Researcher: A phenylalanine, the target's next-to-last residue, sits in this site among helix and loop residues. The target is an FMN reductase from Paenibacillaceae: MKMTMIVGNPKPLSKTFSFAEAALDALKQQLAEQGEQEIELVKIDLANYGTALVQWDQAVIADLIEQVAASSYLVIASPTYKATYTGLLKLFLDILPMGALHNKLVLPMMVGASPQHQLAVELHLKPVLAELGAATMSKGLYLLDTQLEGCTELINEWMAGNKALIAAFR

The starting design is a 67-residue minibinder: MSLEEMMERKLAWSKQNEAFYREKIAEAAGGDPEIRAALEELLEEILREIEEREAAIREYREERRRQ

A model of the two together, with the target as the first chain:
């Protein structure tokens, strides 16, 4: 089984990337506890793909689409810019074919500086994912950028609250 | 691609999700009831989406016929 994370931060190896890694690791651990032993992790940091996405580099786009198609679970993470996900993440979502996220569970995450945008995942990110055919966690995860050291507990609670849904896509 | 063709493709993708959830429900038969309940909730959501998309296609066709 393949699990992929997609990080829409314009800087590589961002705090958003670290939060997404923690979510991917927690998801792998929960599925391993349920008996899943062959889990491939794929980590896509869109900061490394900006030129290819803008120019629609066909070879790169085909590889990204293939990675998505092969994944049963996708962690999709963005910083919160102007109350919503980044334009870089949207460039990636734009290259996906219609229905690209069908039969997949998406774990949507956003990272912000204050609680005022805590609904951004529900109001902005999840609707686009639904248009692409995704099933999503019952609530997406909104984190403060200051919560990196404590994020494992928050992420584990998120995974535990969706345990049956996560198991259903196995 | 025409608008009608795009609407039909969206409906087809919703129906693929329906088929997937029905298959997973069958696989979960006799297993953990919480997993089956989660899948049945997804199935209910996709069935509503299918009905909405079918209705949108019917309304579009009726509008075209009046013009």
């Amino acid at each position: 089984m393949k699990m992929t994370m997609i990080v829409g931060n314009p800087k590589p190896l961002s705090k958003t990337f670290s939060f997404a890694e923690a979510a991917l690791d927690a998801l792998k651990q929960q599925l391993a506890e349920q008996g899943e032993q062959e889990i491939e992790l794929v980590k896509i940091d869109l900061a490394n793909y900006g030129t290819a996405l803008v120019q629609w580099d066909q070879a790169v786009i085909a590889d990204l689409i293939e990675q998505v198609a092969a994944s049963s679970y996708l962690v999709i993470a963005s910083p919160t810019y102007k109350a919503t996900y980044t334009g870089l993440l949207k460039l990636f979502l734009d290259i996906l074919p219609m229905g690209a996220l069908h039969n997949k569970l998406v774990l949507p995450m956003m990272v912000g500086a204050s609680p005022q945008h805590q609904l951004a995942v529900e109001l902005h990110l999840k609707p686009v994912l639904a248009e692409l055919g995704a099933a999503t966690m019952s609530k997406g995860l909104y984190l403060l950028d200051t919560q990196l050291e404590g994020c494992t507990e928050l992420i584990n609670e998120w995974m535990a609250g969706n345990k049956a849904l996560i198991a259903a896509f196995r | 691609m025409s608008l009608e063709e795009m609407m039909e493709r969206k409906l087809a993708w919703s129906k693929q999700n329906e088929a997937f959830y029905r298959e997973k429900i069958a696989e979960a038969a006799g297993g953990d009831p919480e997993i089956r309940a989660a899948l049945e909730e997804l199935l209910e959501e996709i069935l509503r989406e299918i009905e909405e998309r079918e209705a949108a296609i019917r309304e579009y066709r009726e509008e075209r016929r009046r013009q």

How do they meet?

Modeller: Every structure and binding effect here is computed, not measured. The binder's first helix reaches target residues M98, G99, H102, N103, E131 and R170. Its second lies along the target helix carrying A164, L165, A167 and A168. Both touch that phenylalanine, F169.

Researcher: Is Q16D, in the first helix, an improvement or a regression?

Modeller: A predicted improvement, and it becomes the running best. Binder Q16 hydrogen-bonds to target H102, whereas D16 bonds to N103. Binder N17 also bonds to N103, giving up its contacts with H102 and the backbone of N103 and G133. A short carboxylate may suit this polar loop, though the neighbouring rearrangement could contribute.

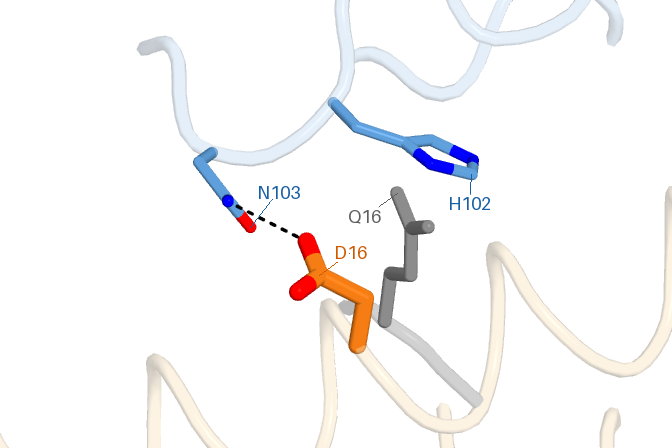
Q16D beside target H102 and N103, with the old side chain gray, the new one orange and target residues blue. Dashes in these pictures mark polar contacts in a single prediction; the text counts only contacts that most of the models share.

Researcher: Assume N17Q is introduced next door. Is binding predicted to drop?

Modeller: No, it is predicted to stay level, so N17 remains. The longer amide exchanges a hydrogen bond to target N103 for one to the backbone of G133, apparently an even trade.

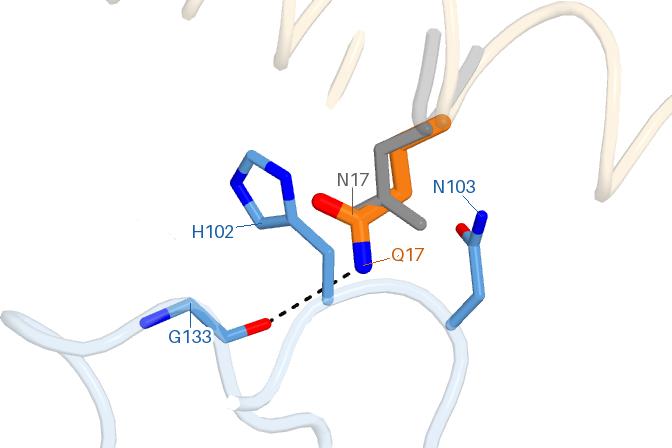
N17Q with target H102, N103 and G133.

Researcher: Would L39D, in the second helix, make the binder bind any differently?

Modeller: Yes, far more weakly by prediction, and it is discarded. Binder L39 rests against target A168, while the aspartate variant has no reliable placement on the target. A charge probably costs too much to bury against an alanine methyl group.

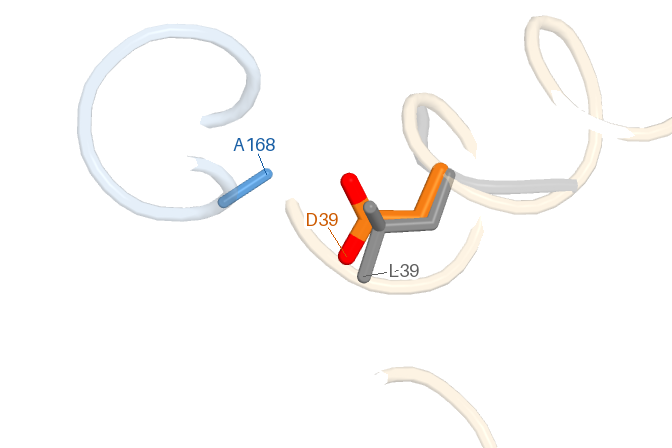
L39D near target A168, with the variant laid onto the earlier design's pose.

Researcher: Is K24R a gain or a loss against the running best?

Modeller: Neither; it is predicted to perform on par, and K24 stays. Both side chains hydrogen-bond to the backbone of target R170, so either long, basic donor seems to serve.

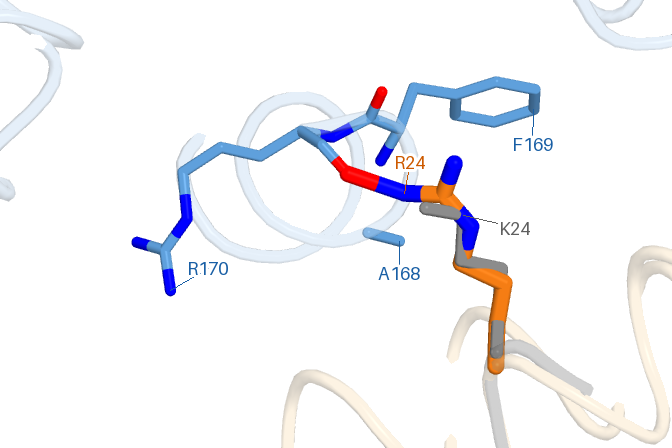
K24R with target A168, F169 and R170.

Researcher: Suppose we take W13L, in the first helix. Does predicted binding fall?

Modeller: No, it rises, and L13 is carried forward. The tryptophan covers target M98, G99 and H102. Leucine keeps only M98 here, and binder M6 loses a contact with that methionine too. The contacts don't explain the gain, though a smaller hydrophobe may fit the loop more easily.

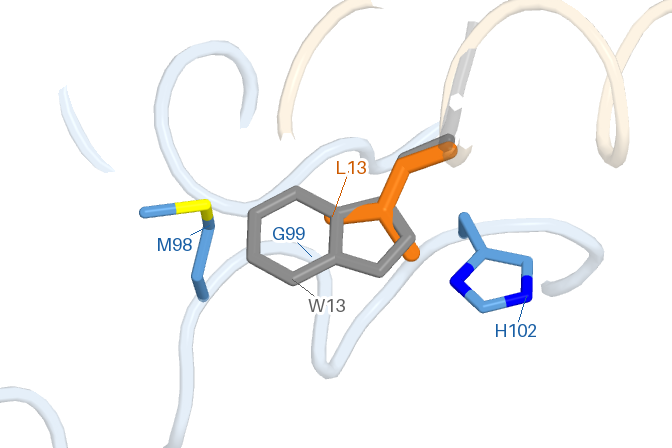
W13L with target M98, G99 and H102.

Researcher: Would F20S with K24M change binding?

Modeller: Yes, it is predicted to be far weaker, so both are dropped. Binder F20 lies against target N103 and F169; serine offers only a hydrogen bond to N103. M24 touches F169 but gives up the bond to R170's backbone. Binder D16 and N17 lose N103, and Y21 loses F169, despite new contacts with target E131, G99 and H102. Losing the aromatic ring is a plausible cause, but the substitutions can't be separated.

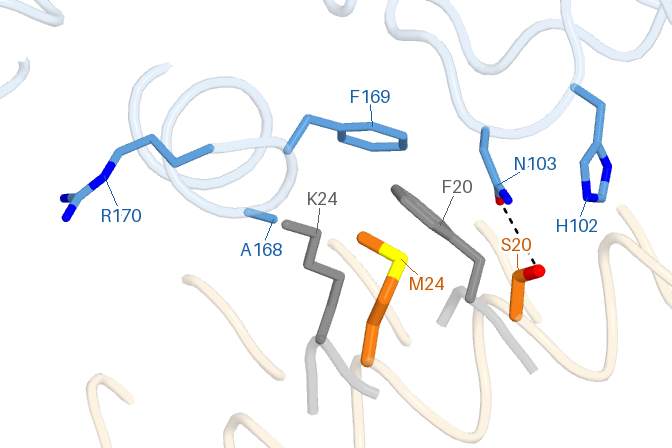
F20S and K24M with target H102, N103, A168, F169 and R170.

Researcher: Is F20W with L39Q a step forward or back?

Modeller: A large predicted step back, and neither is kept. No dependable pose emerges to replace binder F20's contacts with target N103 and F169, or L39's with A168. A polar residue at 39 may be unwelcome, as aspartate suggests, but the bulkier ring could also interfere.

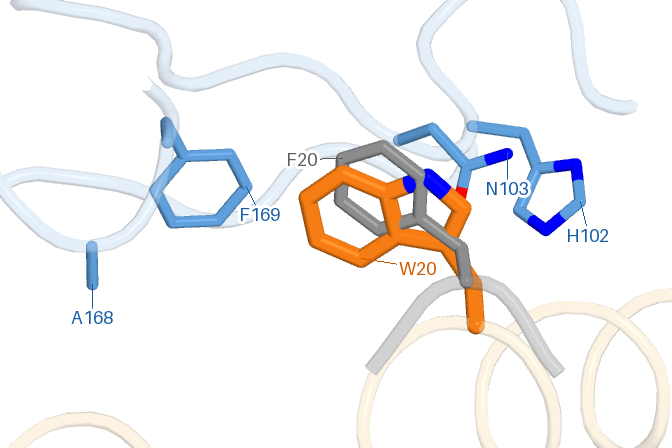
F20W with target H102, N103, A168 and F169.

Researcher: Assume I35V and A38V enter the second helix together. Is binding expected to drop?

Modeller: No, it is expected to rise, and both join the running best. V35 keeps isoleucine's contacts with target A164, A167 and A168. A38 only grazes target L165, whereas V38 sits against both A164 and L165. Binder M6 also regains target M98. The pair probably fits this nonpolar helix face more snugly, though neither substitution can take sole credit.

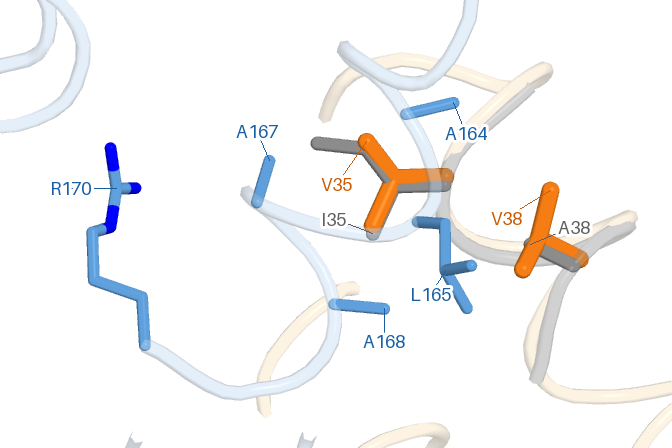
I35V and A38V with target A164, L165, A167, A168 and R170.

Researcher: Would K10T with L39V bind any differently?

Modeller: Yes, much more weakly in the prediction, so K10 and L39 stay. Binder K10 lies along target M98 and forms a salt bridge with E131. Threonine loses the bridge and scarcely reaches M98, while V39 still touches target A168. The missing charge pair is the visible change, but the shorter valine may share the blame.

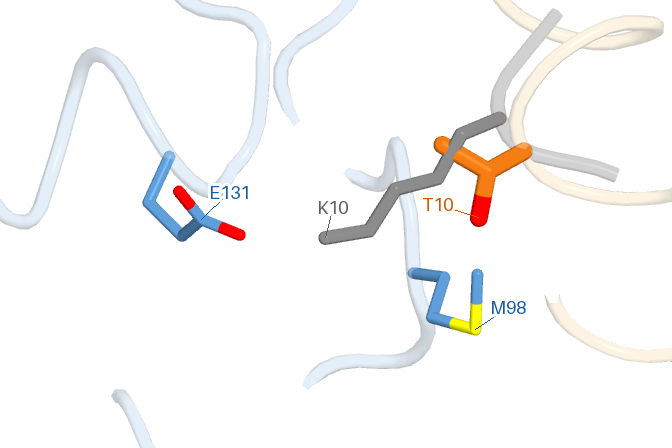
K10T with target M98 and E131.

Researcher: Is N17Q with I46N an improvement or a regression?

Modeller: Neither; predicted binding is on par, and the running best stands. Q17 again swaps target N103 for the backbone of G133. Binder position 46, in the second helix, makes no lasting target contact with either side chain.

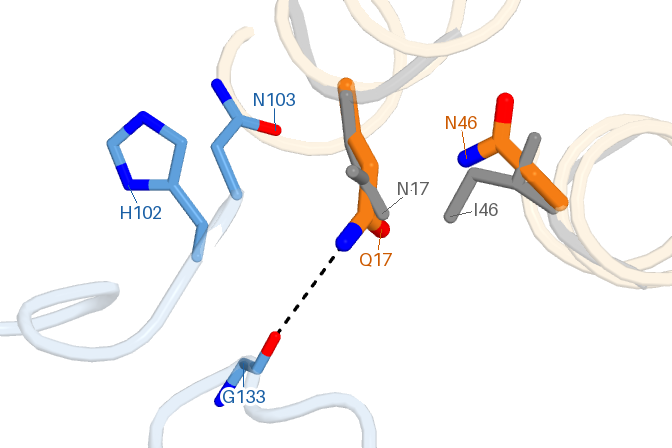
N17Q and I46N, with target H102, N103 and G133.

Researcher: Suppose M7L goes into the first helix. Is binding predicted to suffer?

Modeller: No, it is predicted to hold level, and M7 stays. Neither residue consistently touches the target, which probably explains the indifference.

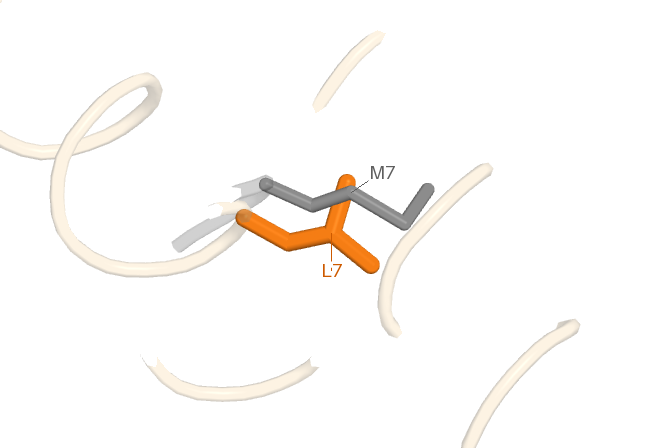
M7L, with no target residue close enough to be drawn.

Researcher: Would V35Q alter binding?

Modeller: Yes, it is predicted to weaken, so V35 remains. Glutamine still touches target A167 and A168 and adds a hydrogen bond to A167's backbone, but loses A164. That bond seems a poor exchange for a branched hydrophobe among alanines.

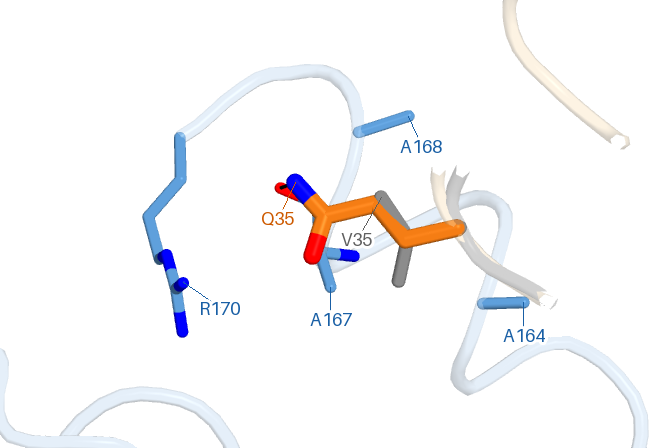
V35Q with target A164, A167, A168 and R170.

Researcher: Is L3E with N17Q better or worse than the running best?

Modeller: Neither; the prediction puts it about even, and it isn't adopted. Binder position 3 stays clear of the interface as leucine or glutamate. Q17 leaves target N103, bonds to G133's backbone and leans against H102, with no evident net benefit.

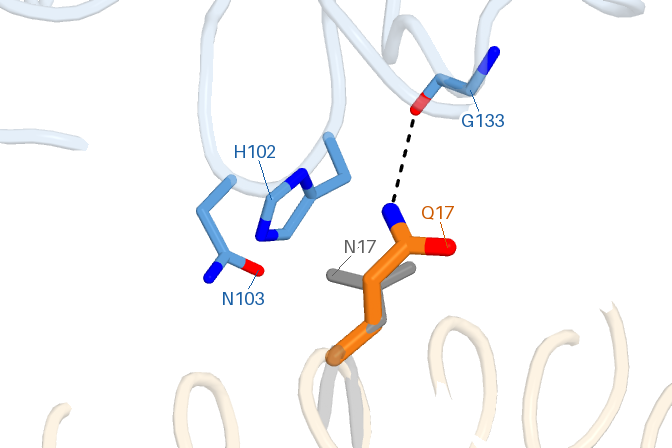
N17Q with target H102, N103 and G133.

Researcher: Assume Y21L is introduced. Does computed binding drop?

Modeller: Yes, it drops, and Y21 is retained. The tyrosine rests against target F169, whereas leucine holds no target contact. Binder E41 and L42 pick up target M137, but that apparently doesn't replace the pairing of aromatic rings.

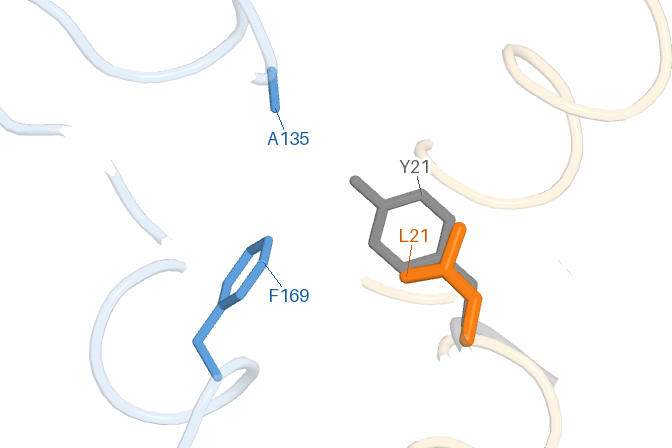
Y21L with target A135 and F169.

Researcher: Would R9I with D16Q make a difference?

Modeller: Yes, binding is predicted to be far weaker, and both are rejected. I9 sits against target M98, which arginine only brushes. But binder D16 bonds to both H102 and N103 in the running best, while Q16 hardly reaches N103, and N17 loses its bond there too. This agrees with the earlier preference for aspartate, although R9I may contribute.

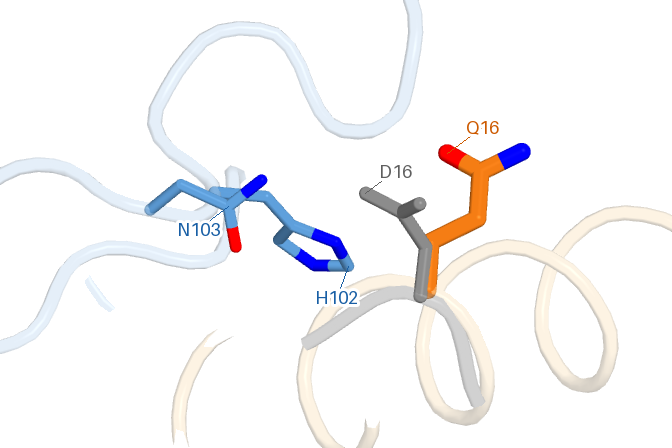
D16Q with target H102 and N103.

Researcher: On the current running best, is N17Q alone an improvement or a regression?

Modeller: Neither; it is again predicted on par, so N17 stays. Glutamine trades the bond to target N103 for one to G133's backbone and a contact with H102. The position appears to accept either amide.

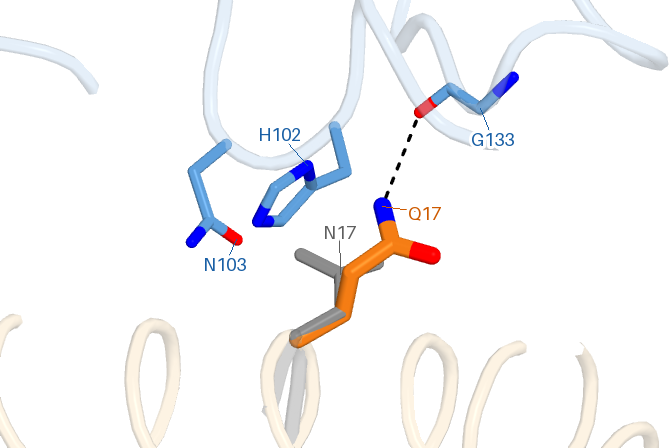
N17Q alone, with target H102, N103 and G133.

Researcher: Which design is best overall?

Modeller: The one carrying W13L, Q16D, I35V and A38V. It is predicted to bind far better than the start, with a confidently modelled interface. Its sequence is: MSLEEMMERKLALSKDNEAFYREKIAEAAGGDPEVRAVLEELLEEILREIEEREAAIREYREERRRQ

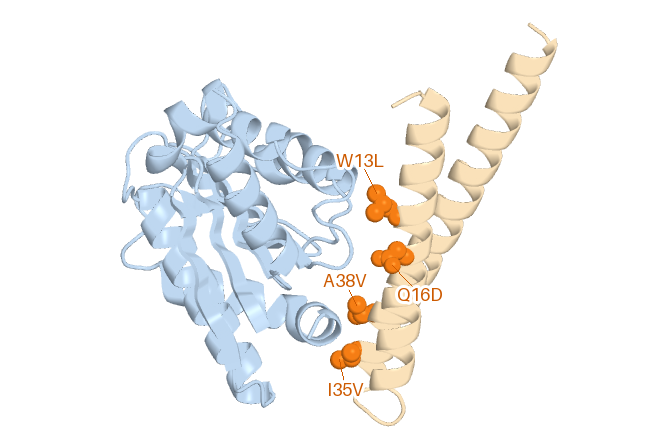
The whole final complex, target pale blue and binder pale orange, with side chains that differ from the start as orange spheres.

Researcher: What does this target want from a binder?

Modeller: The predictions favor nonpolar contact with the target's last helix, flanked by polar contacts with its loops. On the binder's second helix, that means V35, V38 and L39 against target A164, L165, A167 and A168, with L42 against F169. Binder F20 and Y21 meet F169 too. The case for the aromatic at 21 is direct, while that at 20 rests on paired substitutions.

Along the first helix, they favor aspartate at 16 for target H102 and N103, either amide at 17, and lysine or arginine at 24 for R170's backbone. Near target M98, leucine is preferred to tryptophan at 13, alongside binder M6 and K10, whose salt bridge to target E131 looks worth keeping.

They disfavor a buried charge at 39, glutamine at 35 or 16, and leucine at 21. Binder positions 3, 7 and 46 lie outside the interface and appear tolerant of the substitutions tried.